The target was the GIY-YIG domain of UvrABC system protein C from Methanococcoides burtonii.

Target sequence: ELPGVYLMKDISDNIIYIGKAKSLKKRVSQYFQSSKNHSSKTRAMVRKIADVDYIVTESEVAALILEANLVKKNRPHYNI

Starting nanobody, numbered sequentially along the chain: EVQLVESGGGLVQAGGSLRLSCVASGIDIEDANMAWYRQPPGNERDWVATILVRATFLADSVKGRFTVSRDNAKNTLYLQMNSLEPEDTATYYCWDNENEIWGQGTLVTVSS

Co-folded model of the target and the binder:
């Protein structure tokens, strides 16, 4: 139910992917469900996730803006 | 050789509890991403839970009733299942994400 940005981190605490969501916990849990086809890139990323951090935002629009800024700043490996 | 062996399944009445174990050999589970899945009779395997190095995630259908944990000294992954419902009847599988290895499964039958 909480909108915001999620930061997927590897075992060394490097940010490897940044995404946004309307409902943070629902979106993040979908990465670990096997009922959907994941691309090989997504499967490789999921194998490396050691932790996930969240930044809750006031709205979906705020999440979109924050995500864009964080992707530009961090250039995570899995954000093409 | 990487091997996963599940145990702890059985017949239990609705409302009851079971703890499933997954003993690993050939890998060190301390830093592994691991998961529990279940396959209800006549259905596909469904994701139940994932444990990462520093996080856990549960399927909505089991949230608040199931807990996933590991005991690094015993190299064992656990699934604690409370408030069991007949819909939880399934063969439960342990999965290692790194090597993409499944265990053989342990059957849980929940009667009403």
């Amino acid at each position: 139910e909480l909108p915001g940005v999620y930061l997927m981190k590897d075992i060394s605490d490097n940010i490897i992917y940044i995404g946004k969501a309307k409902s943070l916990k629902k979106r993040v849990s979908q990465y670990f469900q096997s009922s959907k086809n994941h691309s090989s890139k997504t499967r490789a990323m999921v194998r490396k996730i050691a932790d996930v951090d969240y930044i809750v935002t006031e709205s979906e629009v705020a999440a979109l803006i924050l995500e864009a800024n964080l992707v530009k700043k961090n250039r995570p490996h899995y954000n093409i | 050789e990487v091997q996963l062996v599940e145990s702890g399944g059985g017949l239990v009445q609705a409302g009851g509890s079971l703890r499933l174990s997954c003993v690993a050999s050939g890998i060190d589970i301390e830093d592994a991403n691991m998961a529990w899945y279940r396959q209800p009779p006549g259905n596909e395997r469904d994701w139940v839970a994932t444990i990462l190095v520093r996080a856990t995630f549960l399927a909505d259908s089991v949230k608040g009733r199931f807990t996933v944990s590991r005991d690094n000294a015993k190299n064992t992954l656990y699934l604690q299942m409370n408030s069991l419902e007949p819909e939880d009847t399934a063969t439960y599988y342990c999965w290692d994400n790194e090597n993409e290895i499944w265990g053989q499964g342990t059957l849980v039958t929940v009667s009403s």

All structures and binding outcomes here came from prediction, and none was measured.

## Design 1: R54K

R54K, in the binder's CDR2, left predicted affinity about level with the start. Lysine kept the backbone hydrogen bond to target A50 and the packing against target D51, but lost arginine's salt bridge to D51. That bridge apparently mattered little while a long, positive side chain remained. The starting design stayed the incumbent.

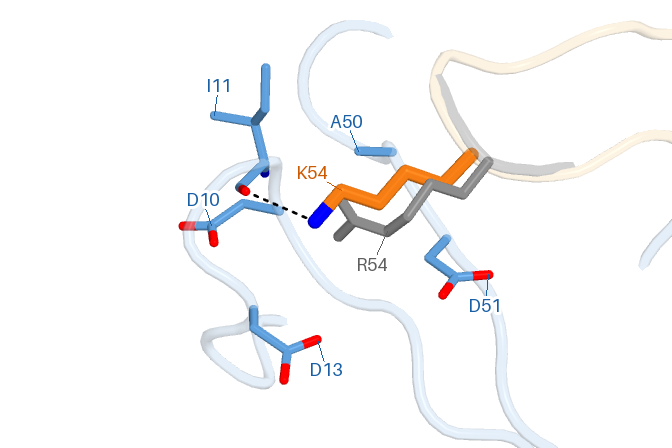
R54K near target I11, A50 and D51, with the old side chain gray, the new one orange and target residues blue. Only one of the repeated predictions is pictured each time, with dashes for its possible hydrogen bonds; only those that persist from model to model count as bonds in the text.

## Design 2: A55H

The predicted effect of A55H, also in CDR2, was positive. Alanine had only grazed target A50 and D51. Histidine hydrogen-bonded to the backbone of target V52 and packed against V52 and Y54, so the larger, polar ring probably made use of a strand that alanine could hardly reach. This design became the incumbent.

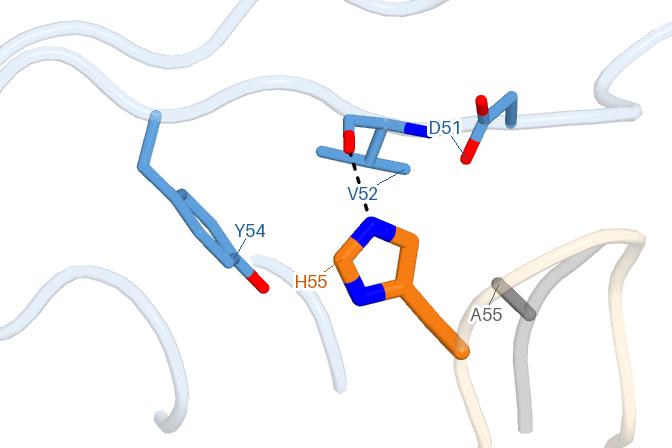
A55H beside target D51, V52 and Y54.

## Design 3: L52F/F57Y

The CDR2 pair L52F/F57Y was far inferior by the score. In the incumbent, binder L52 lay against target F32, I49, A50 and D51, and binder F57 against target V28, S29 and F32. The variant could not be placed reliably on the target. Extra bulk at 52 or a hydroxyl at 57 may have disrupted this largely hydrophobic patch, but their effects could not be separated.

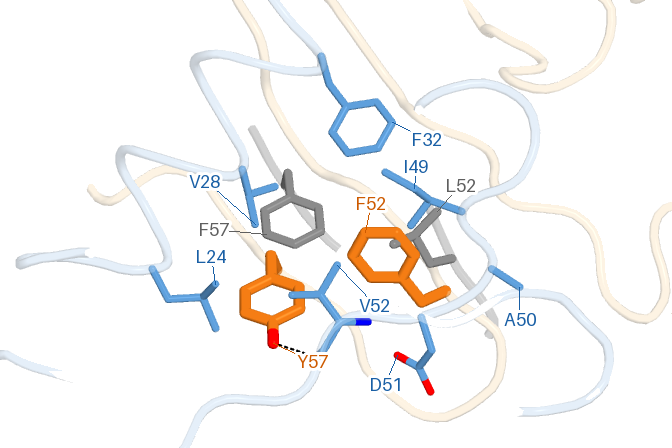
L52F/F57Y among target V28, F32, I49 and A50.

## Design 4: N33D/F57Y

N33D in CDR1, combined with F57Y, gave much lower predicted affinity. No dependable binding arrangement emerged. Binder N33 had hydrogen-bonded to the backbone of target V46 and I49; its amide can donate to backbone carbonyls, which aspartate's carboxylate cannot. Yet F57Y was shared with the previous design and might have accounted for both losses.

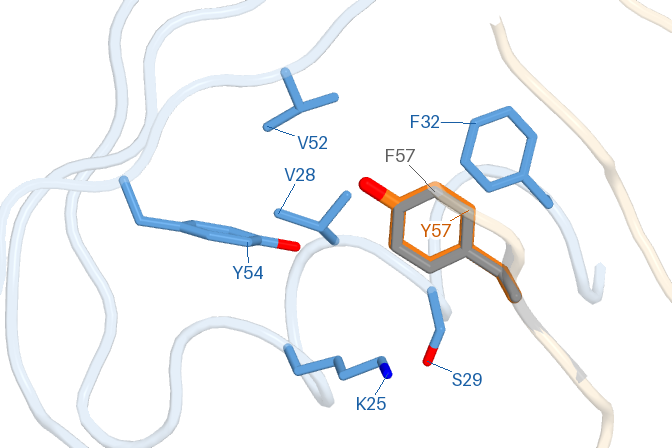
F57Y, laid onto the earlier design's pose, near target V28, S29 and F32.

## Design 5: T56S

T56S in CDR2 had an essentially neutral predicted effect. Threonine and serine both merely brushed target K25, which suggested that the deleted methyl group did little at the interface. The A55H design remained the incumbent.

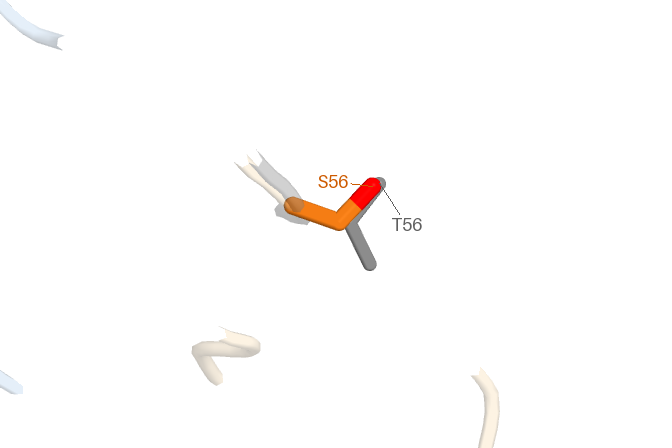
T56S, with no target residue close enough to be drawn.

## Design 6: N97D

For N97D, in CDR3, the predicted effect was strongly negative. Asparagine had hydrogen-bonded to the backbone of target V46 and packed against target R47, whereas the variant's placement was uncertain. An acid might seem a natural partner for R47, but it probably brought a negative charge too close to backbone carbonyls.

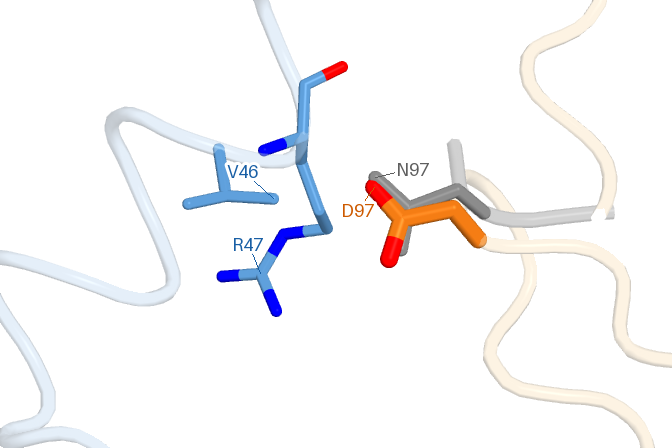
N97D next to target V46 and R47.

## Design 7: T50Y

Predicted affinity was far lower with T50Y in CDR2. The compact threonine had rested against target F32, and with tyrosine the prediction settled on no convincing complex. Since binder W47, L52 and F57 also gathered around F32, there was probably no room for another ring.

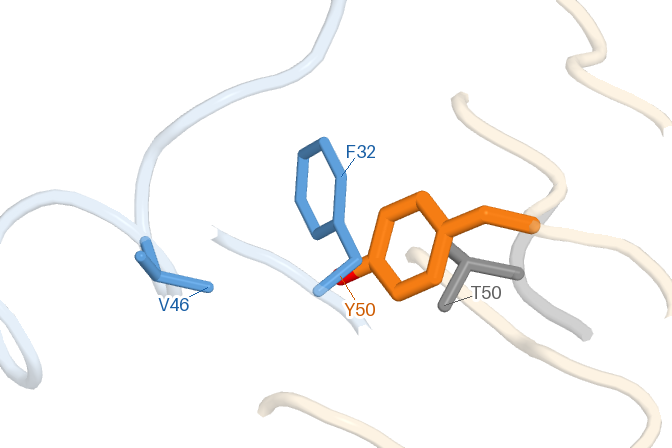
T50Y near target F32 and V46.

## Design 8: F57A/E98D

F57A/E98D, spanning CDR2 and CDR3, proved greatly inferior by the score. It yielded no trustworthy binding geometry. Alanine removed the ring that had covered target V28, S29 and F32, while binder E98 had made only glancing contact with target R47. F57A was therefore the likelier cause, though it was not tested alone.

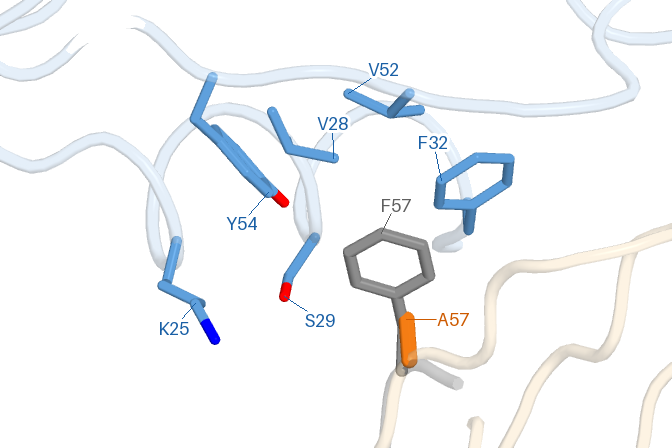
F57A facing target V28, S29 and F32.

## Design 9: D31L/N97L

Placing leucines in CDR1 and CDR3 with D31L/N97L lowered predicted affinity. Binder L31 barely reached target I11, against which aspartate had packed. L97 turned to target F32, giving up asparagine's contacts with V46 and R47.

Binder R54 gained backbone bonds to target I11 and A50, but binder V53 lost its A50 bond, and binder W47 and L52 lost packing on target F32 and I49, respectively. The pair seemed to unsettle the fit, with neither substitution separately accountable.

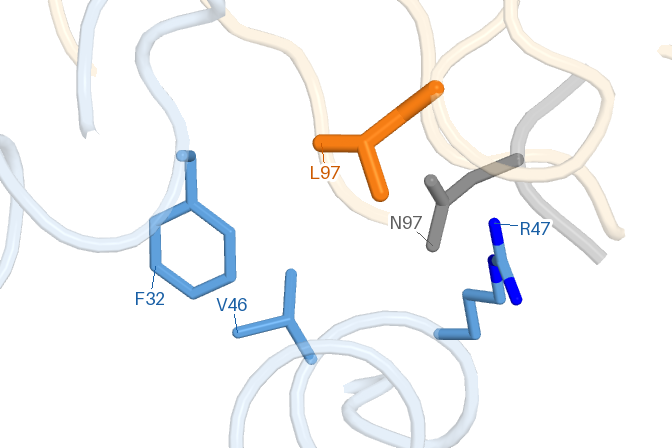
N97L near target F32, V46 and R47.

## Design 10: R54V

R54V was inferior to the incumbent by the score. Arginine's salt bridge with target D51 gave way to a marginal contact, and binder V53 and H55 lost their packing on target A50 and V52, respectively. Lysine had been tolerated without the bridge, so the cost probably came from losing length or positive charge, or from valine's branching disturbing the loop.

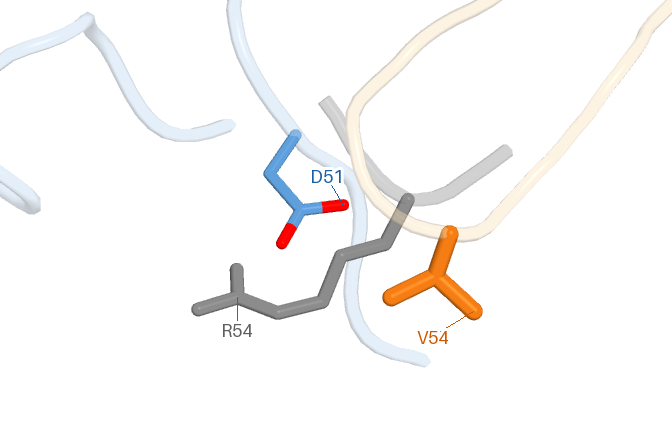
R54V opposite target D51.

## Design 11: H55D

With H55D, predicted affinity was about unchanged. Histidine's bond to the target V52 backbone and its packing on V52 and Y54 were replaced by a salt bridge to target K25 and a hydrogen bond to Y54. The position evidently offered two comparable ways to engage the target. The incumbent kept H55.

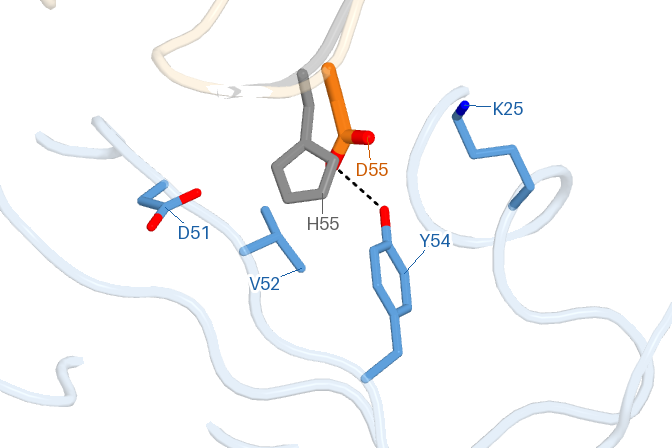
H55D among target K25, V52 and Y54.

## Design 12: F57H

F57H had a large negative predicted effect. Histidine still packed on target V28 and F32, and even hydrogen-bonded to S29, so the contacts did not explain the size of the loss. One possibility was that burying a polar ring against this hydrophobic surface cost more than the new bond returned.

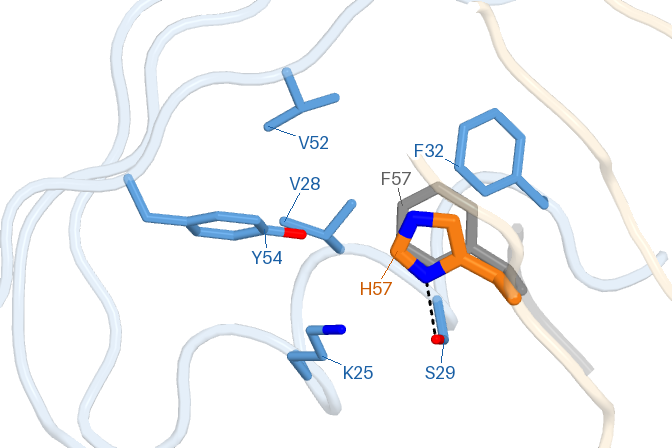
F57H against target V28, S29 and F32.

## Design 13: F57I

Predicted affinity was lower with F57I. Isoleucine kept the packing on target S29 and F32 but no longer covered V28, and binder N97 lost its bond to the target V46 backbone. The loss was milder than with histidine, suggesting that hydrophobicity mattered here and that phenylalanine's reach and flat shape added to it.

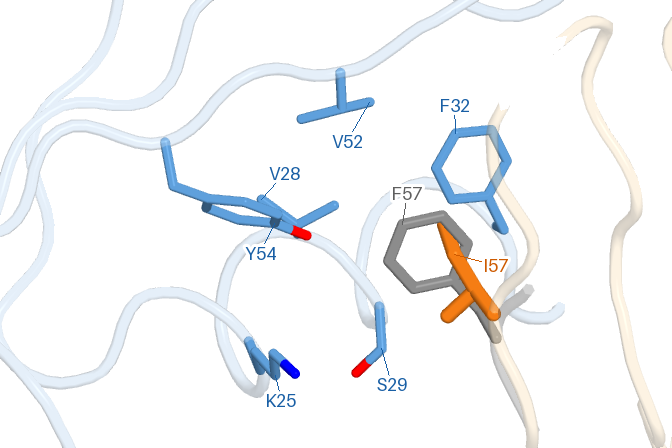
F57I alongside target V28, S29 and F32.

## Design 14: L52I/E100D

L52I in CDR2 with E100D in CDR3 was about equal to the incumbent by the score. Isoleucine held on to target F32 and A50 but not I49 or D51, and D100 lost glutamate's faint contact with target R47.

Binder Y37 and R54 gained bonds to the backbones of target S34 and I11, and binder W47 shifted from target F32 to S29. Meanwhile, binder N33 and V53 lost their bonds to target I49 and A50. These changes appeared to cancel, and neither substitution was kept.

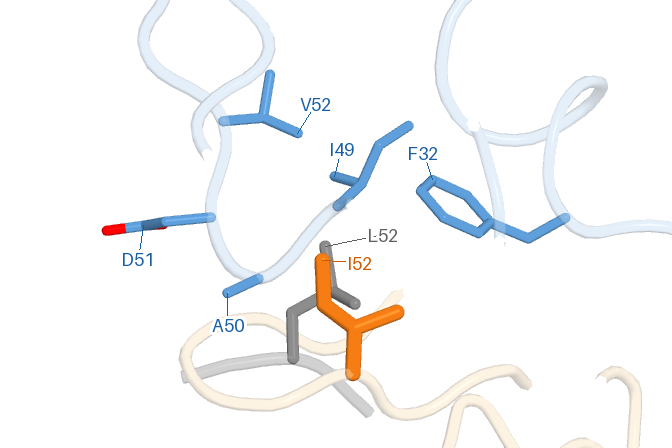
L52I near target F32, I49 and A50.

## Design 15: V53R/E98L

V53R in CDR2 with E98L in CDR3 gave much higher predicted affinity. Valine had packed on target A50 and bonded to it backbone to backbone. Arginine kept that bond, added one to the target I11 backbone, packed on target D51 and formed salt bridges with D13 and D51. Its long, positive side chain was a good chemical match for these acids.

Binder L98 hydrogen-bonded through its backbone to target R47, which glutamate had only skimmed, while binder N97 lost its bond to target V46. The contacts pointed to R53 as the main contributor, though no variant isolated it. Both substitutions joined H55 in the new incumbent.

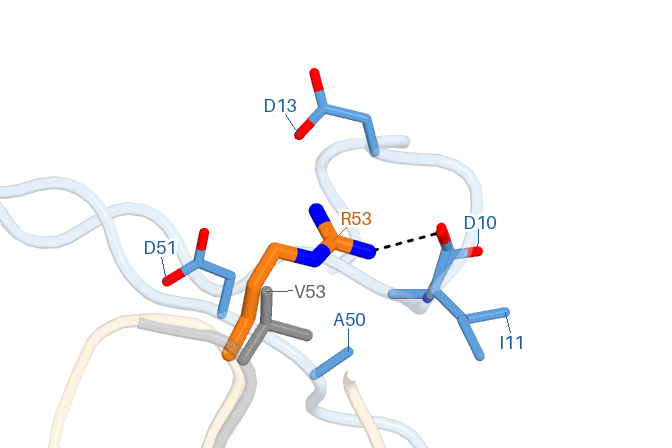
V53R among target I11, D13, A50 and D51.

## Design 16: N33Q

The predicted effect of N33Q was roughly neutral. Glutamine preserved the bonds to the backbone of target V46 and I49 and added packing on F32. Binder N97 gained a bond to the target R47 backbone, while binder D31 lost its packing on target I11. Either amide seemed adequate, and N33 stayed.

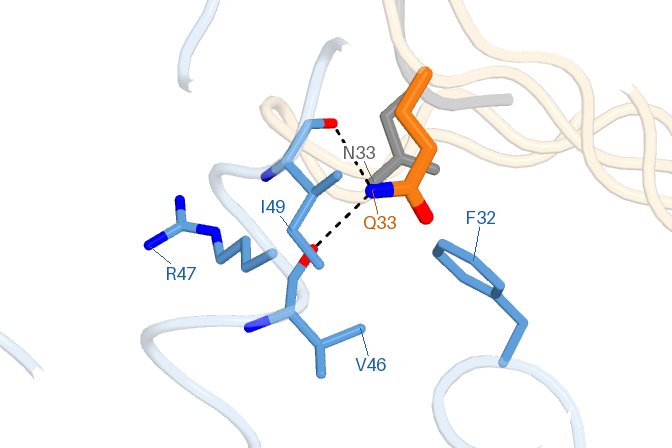
N33Q beside target F32, V46 and I49.

## Design 17: L58R/N97A

L58R in CDR2 with N97A in CDR3 was superior by the score. Leucine and arginine at 58 both scarcely met target S29. Alanine at 97 retained the packing on target R47 and added a hydrogen bond to it through its own backbone. Binder W95 also came to rest on R47, while binder D31 lost its packing on target I11. A smaller residue may have let CDR3 sit closer, although a contribution from L58R could not be excluded. Both were carried forward.

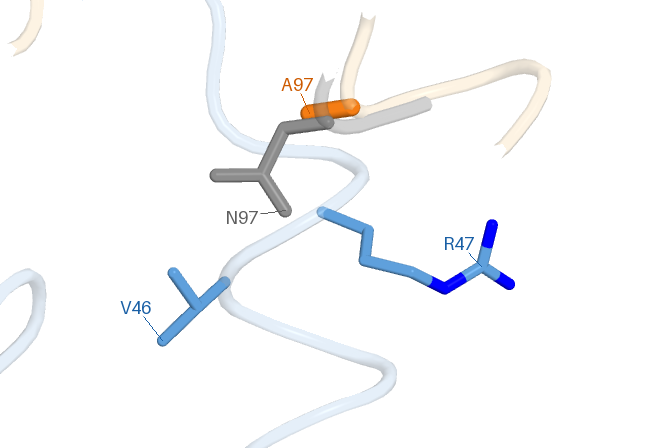
N97A beside target V46 and R47.

## What the target wants

Design 17 was the best overall, combining V53R/A55H/L58R/N97A/E98L, with a confidently modelled interface and far higher predicted affinity than the start.

Final sequence: EVQLVESGGGLVQAGGSLRLSCVASGIDIEDANMAWYRQPPGNERDWVATILRRHTFRADSVKGRFTVSRDNAKNTLYLQMNSLEPEDTATYYCWDALNEIWGQGTLVTVSS

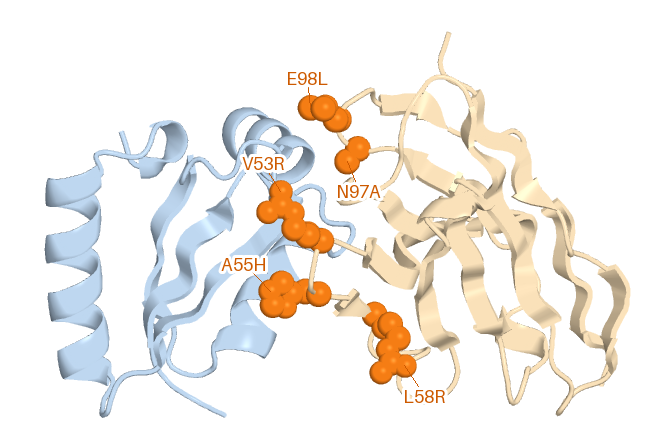
The final complex, with the target pale blue, the binder pale orange and side chains differing from the start as orange spheres.

Around target F32, the predictions favored close hydrophobic packing from binder W47, a compact T50, leucine or possibly isoleucine at 52, and phenylalanine at 57. Every design that replaced F57 lost ground.

Along the target's A50 to Y54 strand, they favored long, positive side chains at binder 53 and 54. In the final model, R53 bridged target D13 and D51, and R54 bridged target D51 and D53. Binder 55 suited a polar residue able to reach the strand, either histidine or aspartate.

The backbone of target V46 and I49 was well served by an amide at binder 33. Target R47 was best met by a small, neutral residue at binder 97, supported by W95, the L98 backbone and a salt bridge from E100.

The predictions argued against a bulky ring at binder 50, valine at 54, polar or smaller replacements at 57, and an acid at 97. L52F, N33D and N97L were also suspect, though each appeared only alongside another substitution.